# Fitting an antibody to a Microviridae nonstructural protein

How can an antibody cover greasy side chains without stranding the charges and backbone groups among them? The site on this target, a nonstructural protein from an unclassified member of the Microviridae, mixes leucine, isoleucine and valine with glutamate, lysine and arginine. Burying the first group is generally favorable, while burying the second has a cost unless partners are supplied.

Target sequence, possibly a single domain: MILQIFSVRDVQAEAFMQPFFAPAIGAALRSLTDAVNDEKHEFSKHSSDYTLYHLGSFDDNTGMVIPEDTPKRIISCLELVMKTTN

Starting antibody variable domains: VH: QVQLVQSGAEVKKPGASVKVSCKASGYNFTNSLINWVRQATGQGLEWMGGMYPKHGDAGYAQKFQGRVTMTTNTAISTAYMELSSLRSEDTAVYYCVRRTNDFEGDYLIVVLDPWGQGTLVTVSS VL: QSVLTQPPSASGTPGQRVTISCSGSSSNDDIYDISWYQQLPGTAPKLLIYSTNKRPSGVPDRFSGSKSGTSASLAIGGLQSEDEADYYCAAFLLGGESSWVFGGGTRLTVL

Predicted starting complex, target first:
């Protein structure tokens, strides 16, 4: 199975955070959206400071990591806010 | 009924600034992004940026970085877009629009609905 | 930067089916999803289709959307005189310098 490798870049830290795997971009967007909309999560505060990047892929059959030539910008966390539950 | 009502038409000289207001009703103003889109005469629609009223975060299209500021007054459910250093090519109808997100499984759904009625800004000497 | 191309005009007679195309540029890896907007003369755009082929409540089922590769289509069946309007496709973008890009619009005339 080919897993995709993502990371969130934090403008304040000027660094990429610990990477994570997802089977596809949709799953990554869903997980990140949950974090953005959790009021206790750092991503919900100043969402414009956090941006999702795609770093590469991982084949769990061969153990091969295939990086992007450079980290590919996907979306700002600001774009992933949703209405809060009332 | 969700509704966005914008301020009236403006006439400006080159180099001036304009601030367009957008009053929201029929939903919790802090729950959704407000986007701004403009439409010049004889041109298509152009996304300018968006902002999140709850926390005041904004993100702008690269073309408008440095000239646009998007703000809110949550007490009166009103969003603002200010565009500075106006040029004649900034003559356009400016729309505010609610941006919402949802998911079906792992599929992100993005929607621009509803739109404000538009605010004509005319830049002429 | 991604560009969406639409024909500048389209026409049909009442009852006819009309299709409006929306084609992506050669570099379209950043297009996530397509939506369609109707703009009646002198009014703001109104959402017709989101997520490529879904209709919001209140939009008649004679409006439908589809996609093939980087191209999308809006189809209007049972054409009516009130369908005379401008139609815009829009793409939500991942990785672009803008979150949205709009097509140039198609002026539909009902003969």
């Amino acid at each position: 199975m080919i897993l995709q490798i993502f990371s969130v870049r934090d403008v304040q830290a000027e660094a990429f955070m610990q990477p994570f795997f997802a089977p596809a971009i949709g799953a990554a967007l869903r997980s990140l959206t949950d974090a953005v909309n959790d009021e206790k999560h750092e991503f919900s505060k100043h969402s414009s400071d956090y941006t999702l990047y795609h770093l590469g892929s991982f084949d769990d059959n061969t153990g091969m990591v295939i990086p992007e030539d450079t980290p590919k910008r996907i979306i700002s966390c600001l774009e992933l806010v949703m209405k809060t539950t009332n | 009924q969700v509704q966005l009502v914008q301020s009236g038409a403006e006439v400006k000289k080159p180099g001036a600034s304009v601030k367009v207001s957008c009053k929201a009703s029929g939903y919790n103003f802090t729950n959704s992004l407000i986007n701004w889109v403009r439409q010049a005469t004889g041109q298509g629609l152009e996304w300018m940026g968006g902002m999140y009223p709850k926390h005041g975060d904004a993100g702008y299209a690269q073309k408008f970085q440095g000239r646009v500021t998007m703000t809110t007054n949550t007490a009166i459910s009103t969003a603002y877009m200010e565009l500075s250093s106006l040029r004649s090519e900034d003559t356009a109808v400016y729309y505010c629009v609610r941006r919402t997100n949802d998911f079906e499984g792992d599929y992100l759904i993005v929607v621009l609905d509803p739109w404000g009625q538009g605010t004509l800004v005319t830049v002429s000497s | 930067q991604s560009v969406l191309t639409q024909p500048p005009s389209a026409s049909g007679t009442p009852g006819q089916r009309v299709t409006i195309s929306c084609s992506g540029s050669s570099s379209n890896d950043d297009i996530y999803d397509i939506s369609w907007y109707q703009q009646l003369p002198g009014t703001a755009p109104k959402l017709l289709i989101y997520s490529t082929n879904k209709r919001p409540s209140g939009v008649p089922d004679r409006f439908s959307g589809s996609k093939s590769g980087t191209s999308a289509s809006l189809a209007i069946g049972g054409l009516q005189s009130e369908d005379e309007a401008d139609y815009y496709c829009a793409a939500f973008l991942l990785g672009g310098e803008s979150s949205w890009v709009f097509g140039g619009g198609t002026r539909l005339t009902v003969l």

All structures and binding effects here are computed, not measured. Antibody residues are marked heavy or light and numbered sequentially along each chain; unmarked residues belong to the target. Each variant makes its swaps in the template, the best design so far.

## The heavy-chain loops

Heavy Y52 rests against target V81, and heavy F103 against L29, R30 and T33. What happens with heavy Y52V and heavy F103Y together?

Prediction: The variant scores level with the template, which stays. Heavy V52 touches L78 and V81, while heavy Y103 reaches M82 and hydrogen-bonds to T33 and the L29 backbone. The new bonds may only repay the cost of shedding water, or the swaps may offset each other.

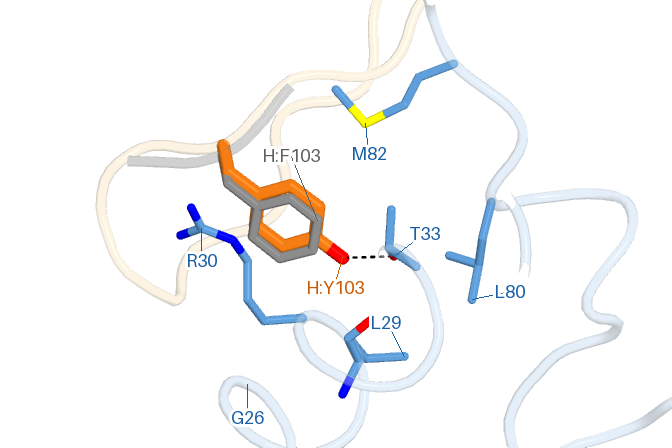
Heavy F103Y, with the old side chain in gray, the new in orange, and target residues including L29, R30, T33 and M82 in blue. The close-ups each come from a single predicted structure, whose polar contacts are dashed; the text follows the consensus of the predictions, so the two can differ.

Heavy N101 hydrogen-bonds to the backbone of E79 and V81. What does the similarly shaped acid of heavy N101D do?

Prediction: Predicted affinity falls sharply, and the swap is dropped. Those bonds vanish, and heavy D57 loses its bond to S48, though heavy D106 gains a salt bridge with R30. Aspartate probably suffers because it cannot donate hydrogen bonds and brings negative charge near E79.

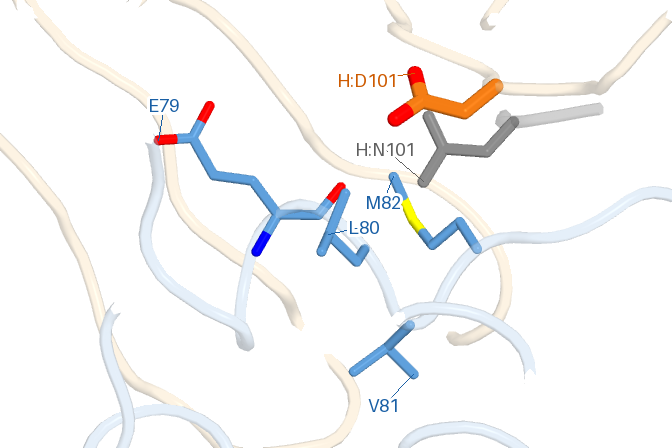
Heavy N101D beside target E79, L80, V81 and M82.

Heavy H55 hydrogen-bonds to the S44 backbone. How does heavy H55Y fare with heavy N101G, which removes the side chain bonded to E79 and V81?

Prediction: The pair is predicted to improve binding and becomes the template. Heavy Y55 lies against S44 and K45, and heavy G101 only grazes M82. Heavy R99 now bonds to the V81 backbone, and heavy L108 meets M82. Broader ring contact or extra room for neighbors could explain the gain; neither swap is tested alone.

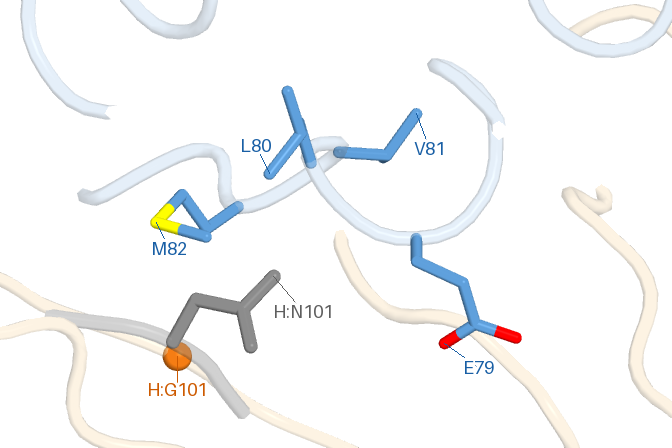
Heavy N101G beside target E79, L80, V81 and M82.

## The target strand and the loop around V81

Light G95 shares a backbone hydrogen bond with I74. What comes of adding a ring through light G95Y?

Prediction: Predicted affinity hardly moves, so glycine stays. Tyrosine keeps the bond and leans on K72 and I74, suggesting that extra side-chain contact is worth little here.

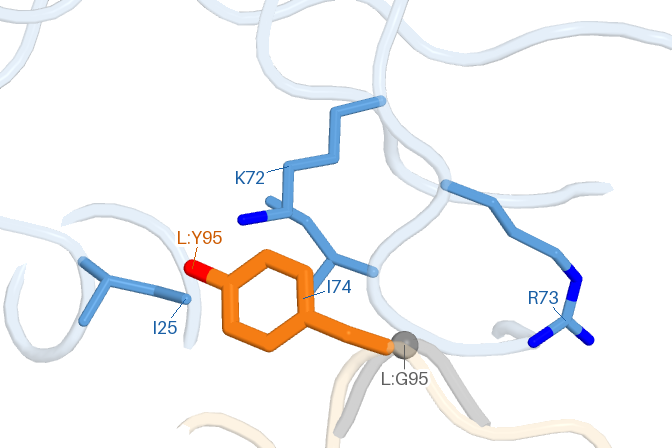
Light G95Y near target K72, R73 and I74.

Heavy L108 touches M82, while light F92 touches I75 and E79. What follows from heavy L108Y plus light F92M?

Prediction: This variant scores far below the template and is discarded. Heavy Y108 contacts L80 and M82 and bonds to the V81 backbone, which heavy R99 releases. Light M92 retains only I75, and heavy R98 sits near the similarly charged K83. Rearrangement around the bulky tyrosine, or loss of the light-chain ring, may be responsible.

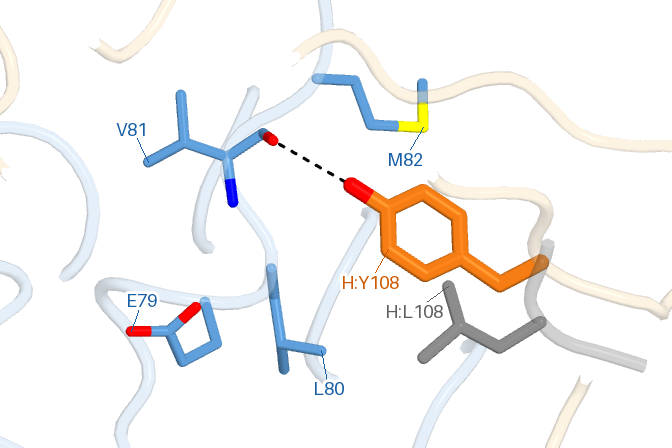
Heavy L108Y near target L80, V81 and M82.

Heavy Y52 still lies against V81. What if heavy Y52N replaces its ring with a small amide?

Prediction: Predicted affinity is higher, and this becomes the template. Asparagine also touches V81, so the contacts do not explain the gain. A smaller neutral side chain may simply fit more easily.

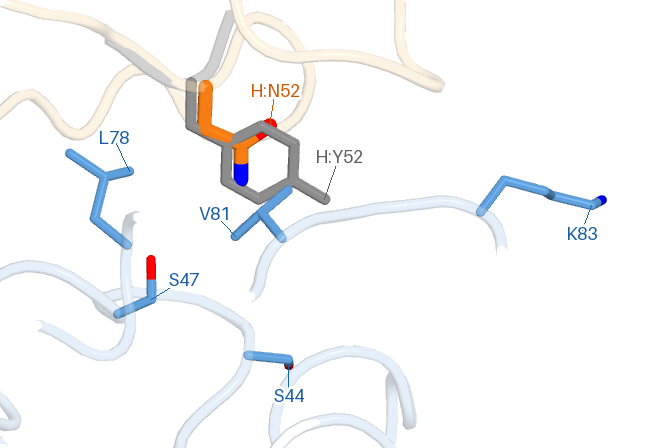
Heavy Y52N among target S44, L78, V81 and K83.

With heavy N52 against V81 and light D29 just brushing K72, what do heavy N52D and light D29T bring?

Prediction: The variant is predicted to bind much worse, and neither swap is kept. Both positions retain their contacts. One plausible cause is the cost of placing a charge against nonpolar V81, although the light-chain swap could contribute.

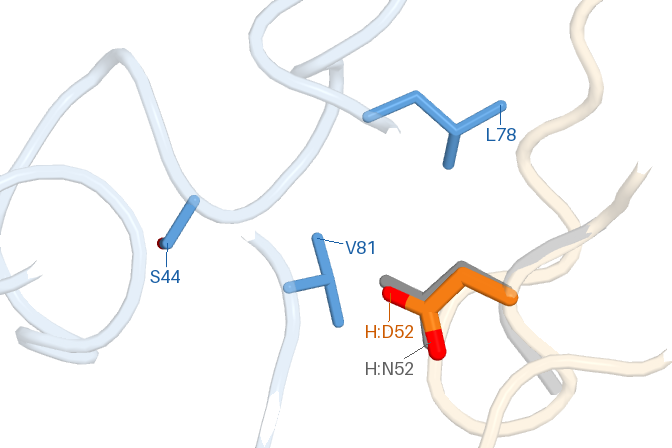
Heavy N52D near target S44, L78 and V81.

Light G95 still holds I74 through its backbone. How does light G95Y behave now that the template carries heavy N52?

Prediction: Predicted binding is again about the same, and the template stands. The ring meets K72 and I74, the backbone bond survives, and light L94 reaches I25. More contact need not mean higher predicted affinity.

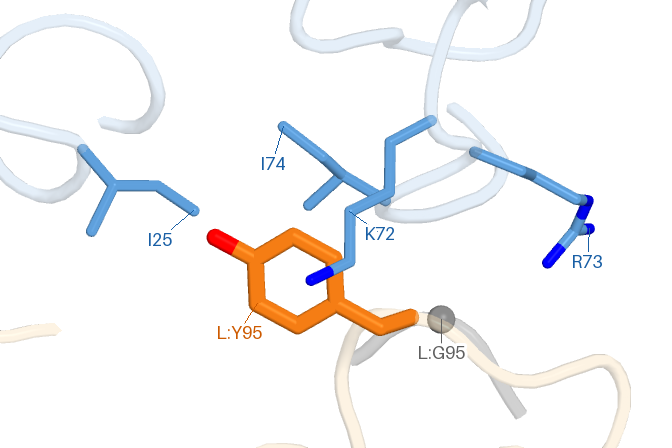
Light G95Y with target I25, K72, R73 and I74.

Heavy L33 nestles against L78 and V81. What is the effect of heavy L33Y combined with light G95D, at the glycine bonded to I74?

Prediction: Predicted affinity is far lower, and the pair is dropped. The complex cannot be modelled reliably, leaving no contacts to interpret. Tyrosine might crowd the hydrophobic patch, but the added acid cannot be excluded as a cause.

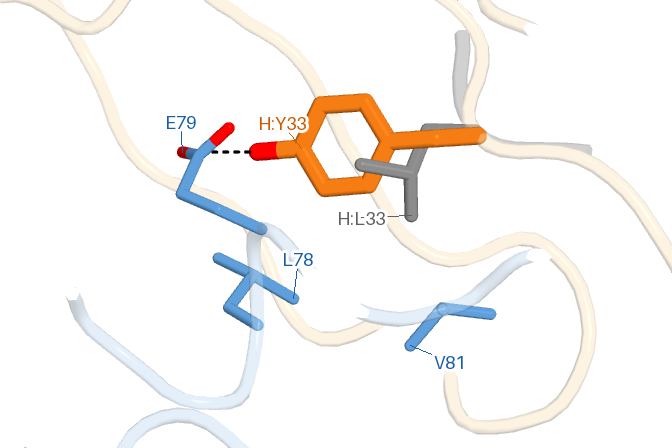
Heavy L33Y with target L78, E79 and V81.

Light G96 hydrogen-bonds through its backbone to R73. Does light G96S make a difference?

Prediction: The variant scores about even with the template and is not adopted. The bond persists, light E97 gains contact with R73, and heavy N31 forms a backbone bond with K83. Serine is probably tolerated because the bond to R73 needs no particular side chain.

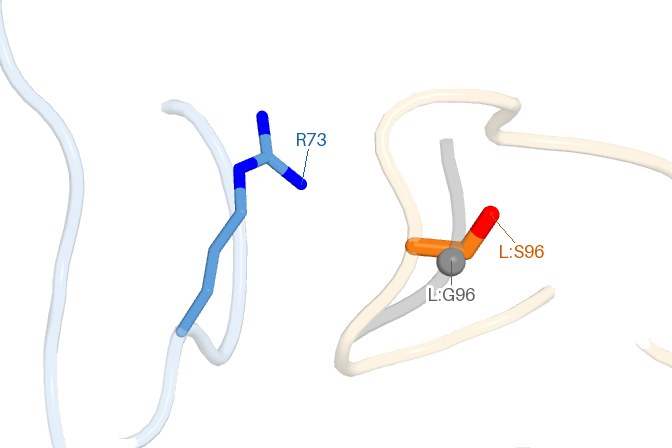
Light G96S beside target R73.

## The helix around L29 and neighboring hydrophobic patches

Heavy G101 skims M82 and K83, while heavy F103 covers L29, R30, T33 and M82. What happens when heavy G101S and heavy F103Y each introduce a hydroxyl?

Prediction: Together they are predicted to impair binding, so the template stays. Heavy Y103 again bonds to T33 and the L29 backbone, but heavy S101 makes little contact, and V81 loses both heavy N52 and its bond to heavy R99. Serine may take up room that glycine leaves free, though its effect is not isolated.

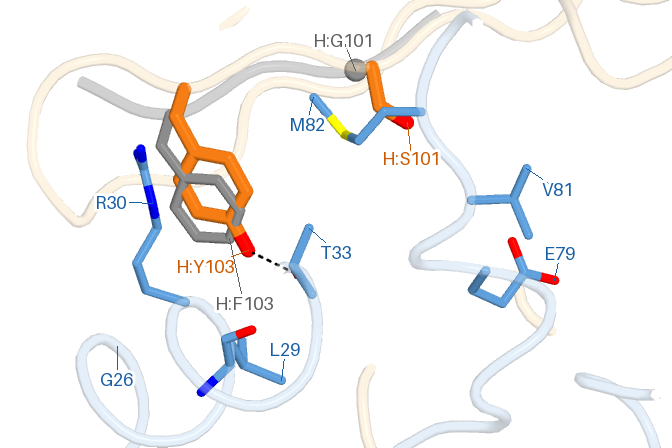
Heavy F103Y and heavy G101S near target L29, T33, V81 and M82.

Heavy Y55 lies along S44 and K45, and heavy F103 spans the L29 helix and M82. How do different rings, heavy Y55F and heavy F103W, compare?

Prediction: Predicted affinity falls steeply, and both are discarded. Heavy F55 keeps the same neighbors, whereas heavy W103 loses M82 and heavy D106 leaves A27. Tryptophan may be too large to seat well, but the missing tyrosine hydroxyl could also matter.

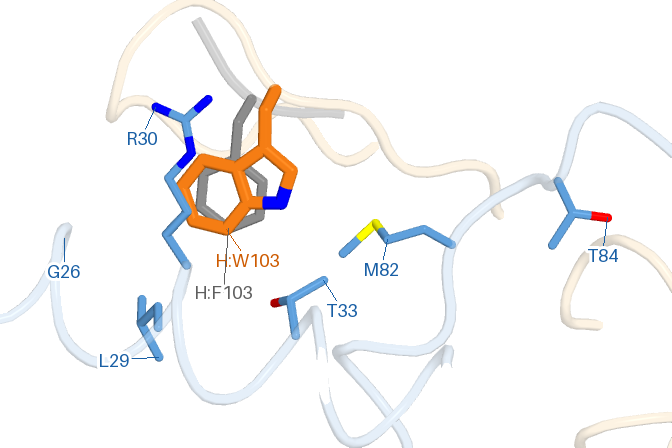
Heavy F103W near target L29, R30, T33 and M82.

Light L94 sits against I74 and I75. What does the constrained backbone of light L94P do?

Prediction: Predicted affinity is essentially unchanged, and leucine remains. Proline touches I75 and bonds through its backbone to R73, perhaps compensating for the lost I74 contact.

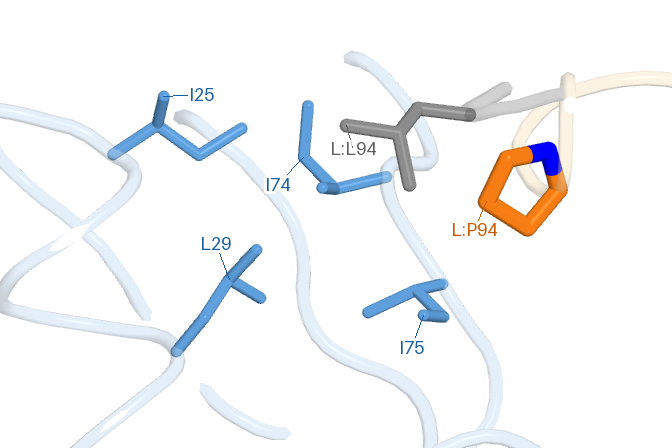
Light L94P near target I25, L29, I74 and I75.

Heavy L33 contacts L78 and V81. How does another hydrophobic residue, from heavy L33F, fare there?

Prediction: It scores far below the template and is rejected. Phenylalanine touches the same residues, while light F92 loses E79. These modest changes hardly explain so large a drop, but a space too tight for a ring would fit both this variant and the one containing heavy L33Y.

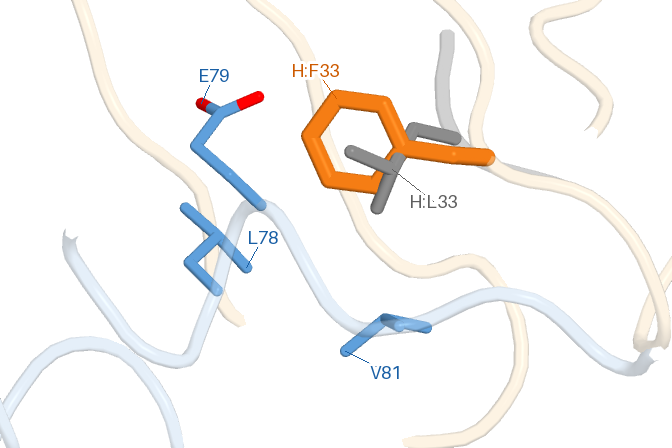
Heavy L33F beside target L78, E79 and V81.

## The light-chain loop from I74 to E79

Heavy N31 touches K83, and light G95 bonds to the I74 backbone. What results from heavy N31Q with light G95P?

Prediction: The variant is predicted to bind about as well, and the template is retained. Heavy Q31 keeps K83. Light P95, lacking a backbone NH, loses the bond but touches K72 and I74, and light S99 lets go of E79. A new backbone bond between light G96 and R73 may help balance the losses.

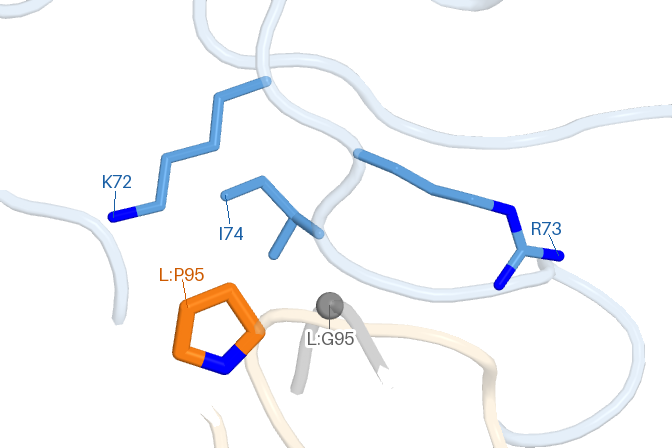
Light G95P beside target K72, R73 and I74.

Light S99 touches E79 and hydrogen-bonds to it. What is the effect of light S99P?

Prediction: Predicted affinity rises, making this the new template. Proline stays against E79 without the hydrogen bond, and light F92 loses its E79 contact. Proline may hold the loop in a suitable shape, while E79 still has heavy R99 as a charged partner.

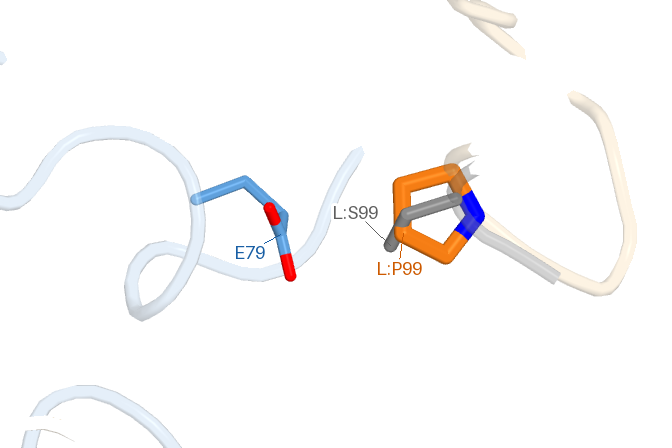
Light S99P beside target E79.

Light P99 now rests against E79. What happens when light P99N puts a polar side chain there?

Prediction: The variant is predicted to bind worse, so proline stays. Asparagine touches E79 and restores a hydrogen bond. Since serine and asparagine both make this bond and both score below proline, loop shape probably matters more.

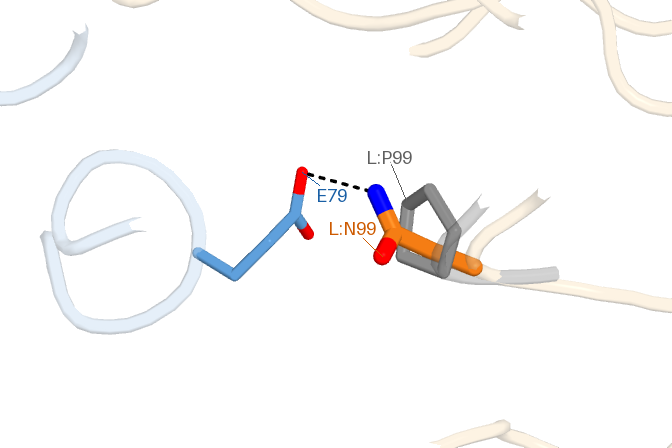
Light P99N beside target E79.

## The whole interface

The best design carries heavy Y52N, heavy H55Y, heavy N101G and light S99P. It is predicted to bind far better than the starting antibody, with a confidently modelled interface.

Final sequence: VH: QVQLVQSGAEVKKPGASVKVSCKASGYNFTNSLINWVRQATGQGLEWMGGMNPKYGDAGYAQKFQGRVTMTTNTAISTAYMELSSLRSEDTAVYYCVRRTGDFEGDYLIVVLDPWGQGTLVTVSS VL: QSVLTQPPSASGTPGQRVTISCSGSSSNDDIYDISWYQQLPGTAPKLLIYSTNKRPSGVPDRFSGSKSGTSASLAIGGLQSEDEADYYCAAFLLGGESPWVFGGGTRLTVL

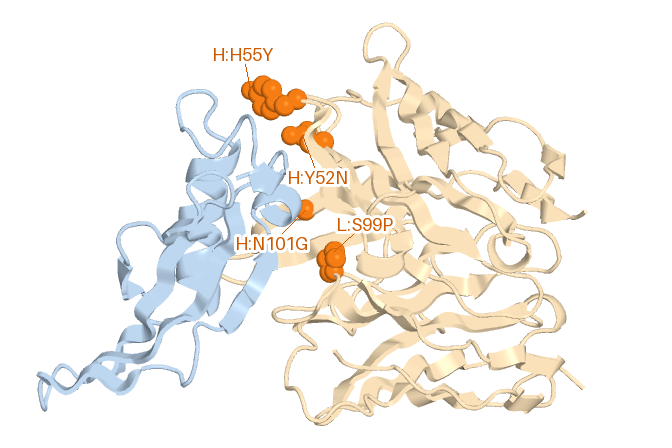
The final complex, with the target in pale blue, the antibody in pale orange, and side chains that differ from the start as orange spheres.

The predictions favor closely sized hydrophobic contacts: leucine at heavy 33 against L78 and V81, and phenylalanine at heavy 103 across the L29 helix and M82, supported by heavy L108 on M82 and light F92 on I75. Polar anchors surround them in the model, though none is tested by a swap. Heavy R99 pairs with E79, heavy K54 with E39, and heavy D57 with S47 and S48.

They also favor a small neutral amide at heavy 52, proline at light 99, and tyrosine at heavy 55 together with glycine at heavy 101. Light 94 to 96, along the target strand, tolerate several side chains without predicted gain.

The predictions argue against aromatic rings at heavy 33 and an acid at heavy 101. Paired swaps also cast doubt on an acid at heavy 52, tryptophan at heavy 103 and tyrosine at heavy 108. On this surface, fit and loop shape appear to count for more than added hydrogen bonds.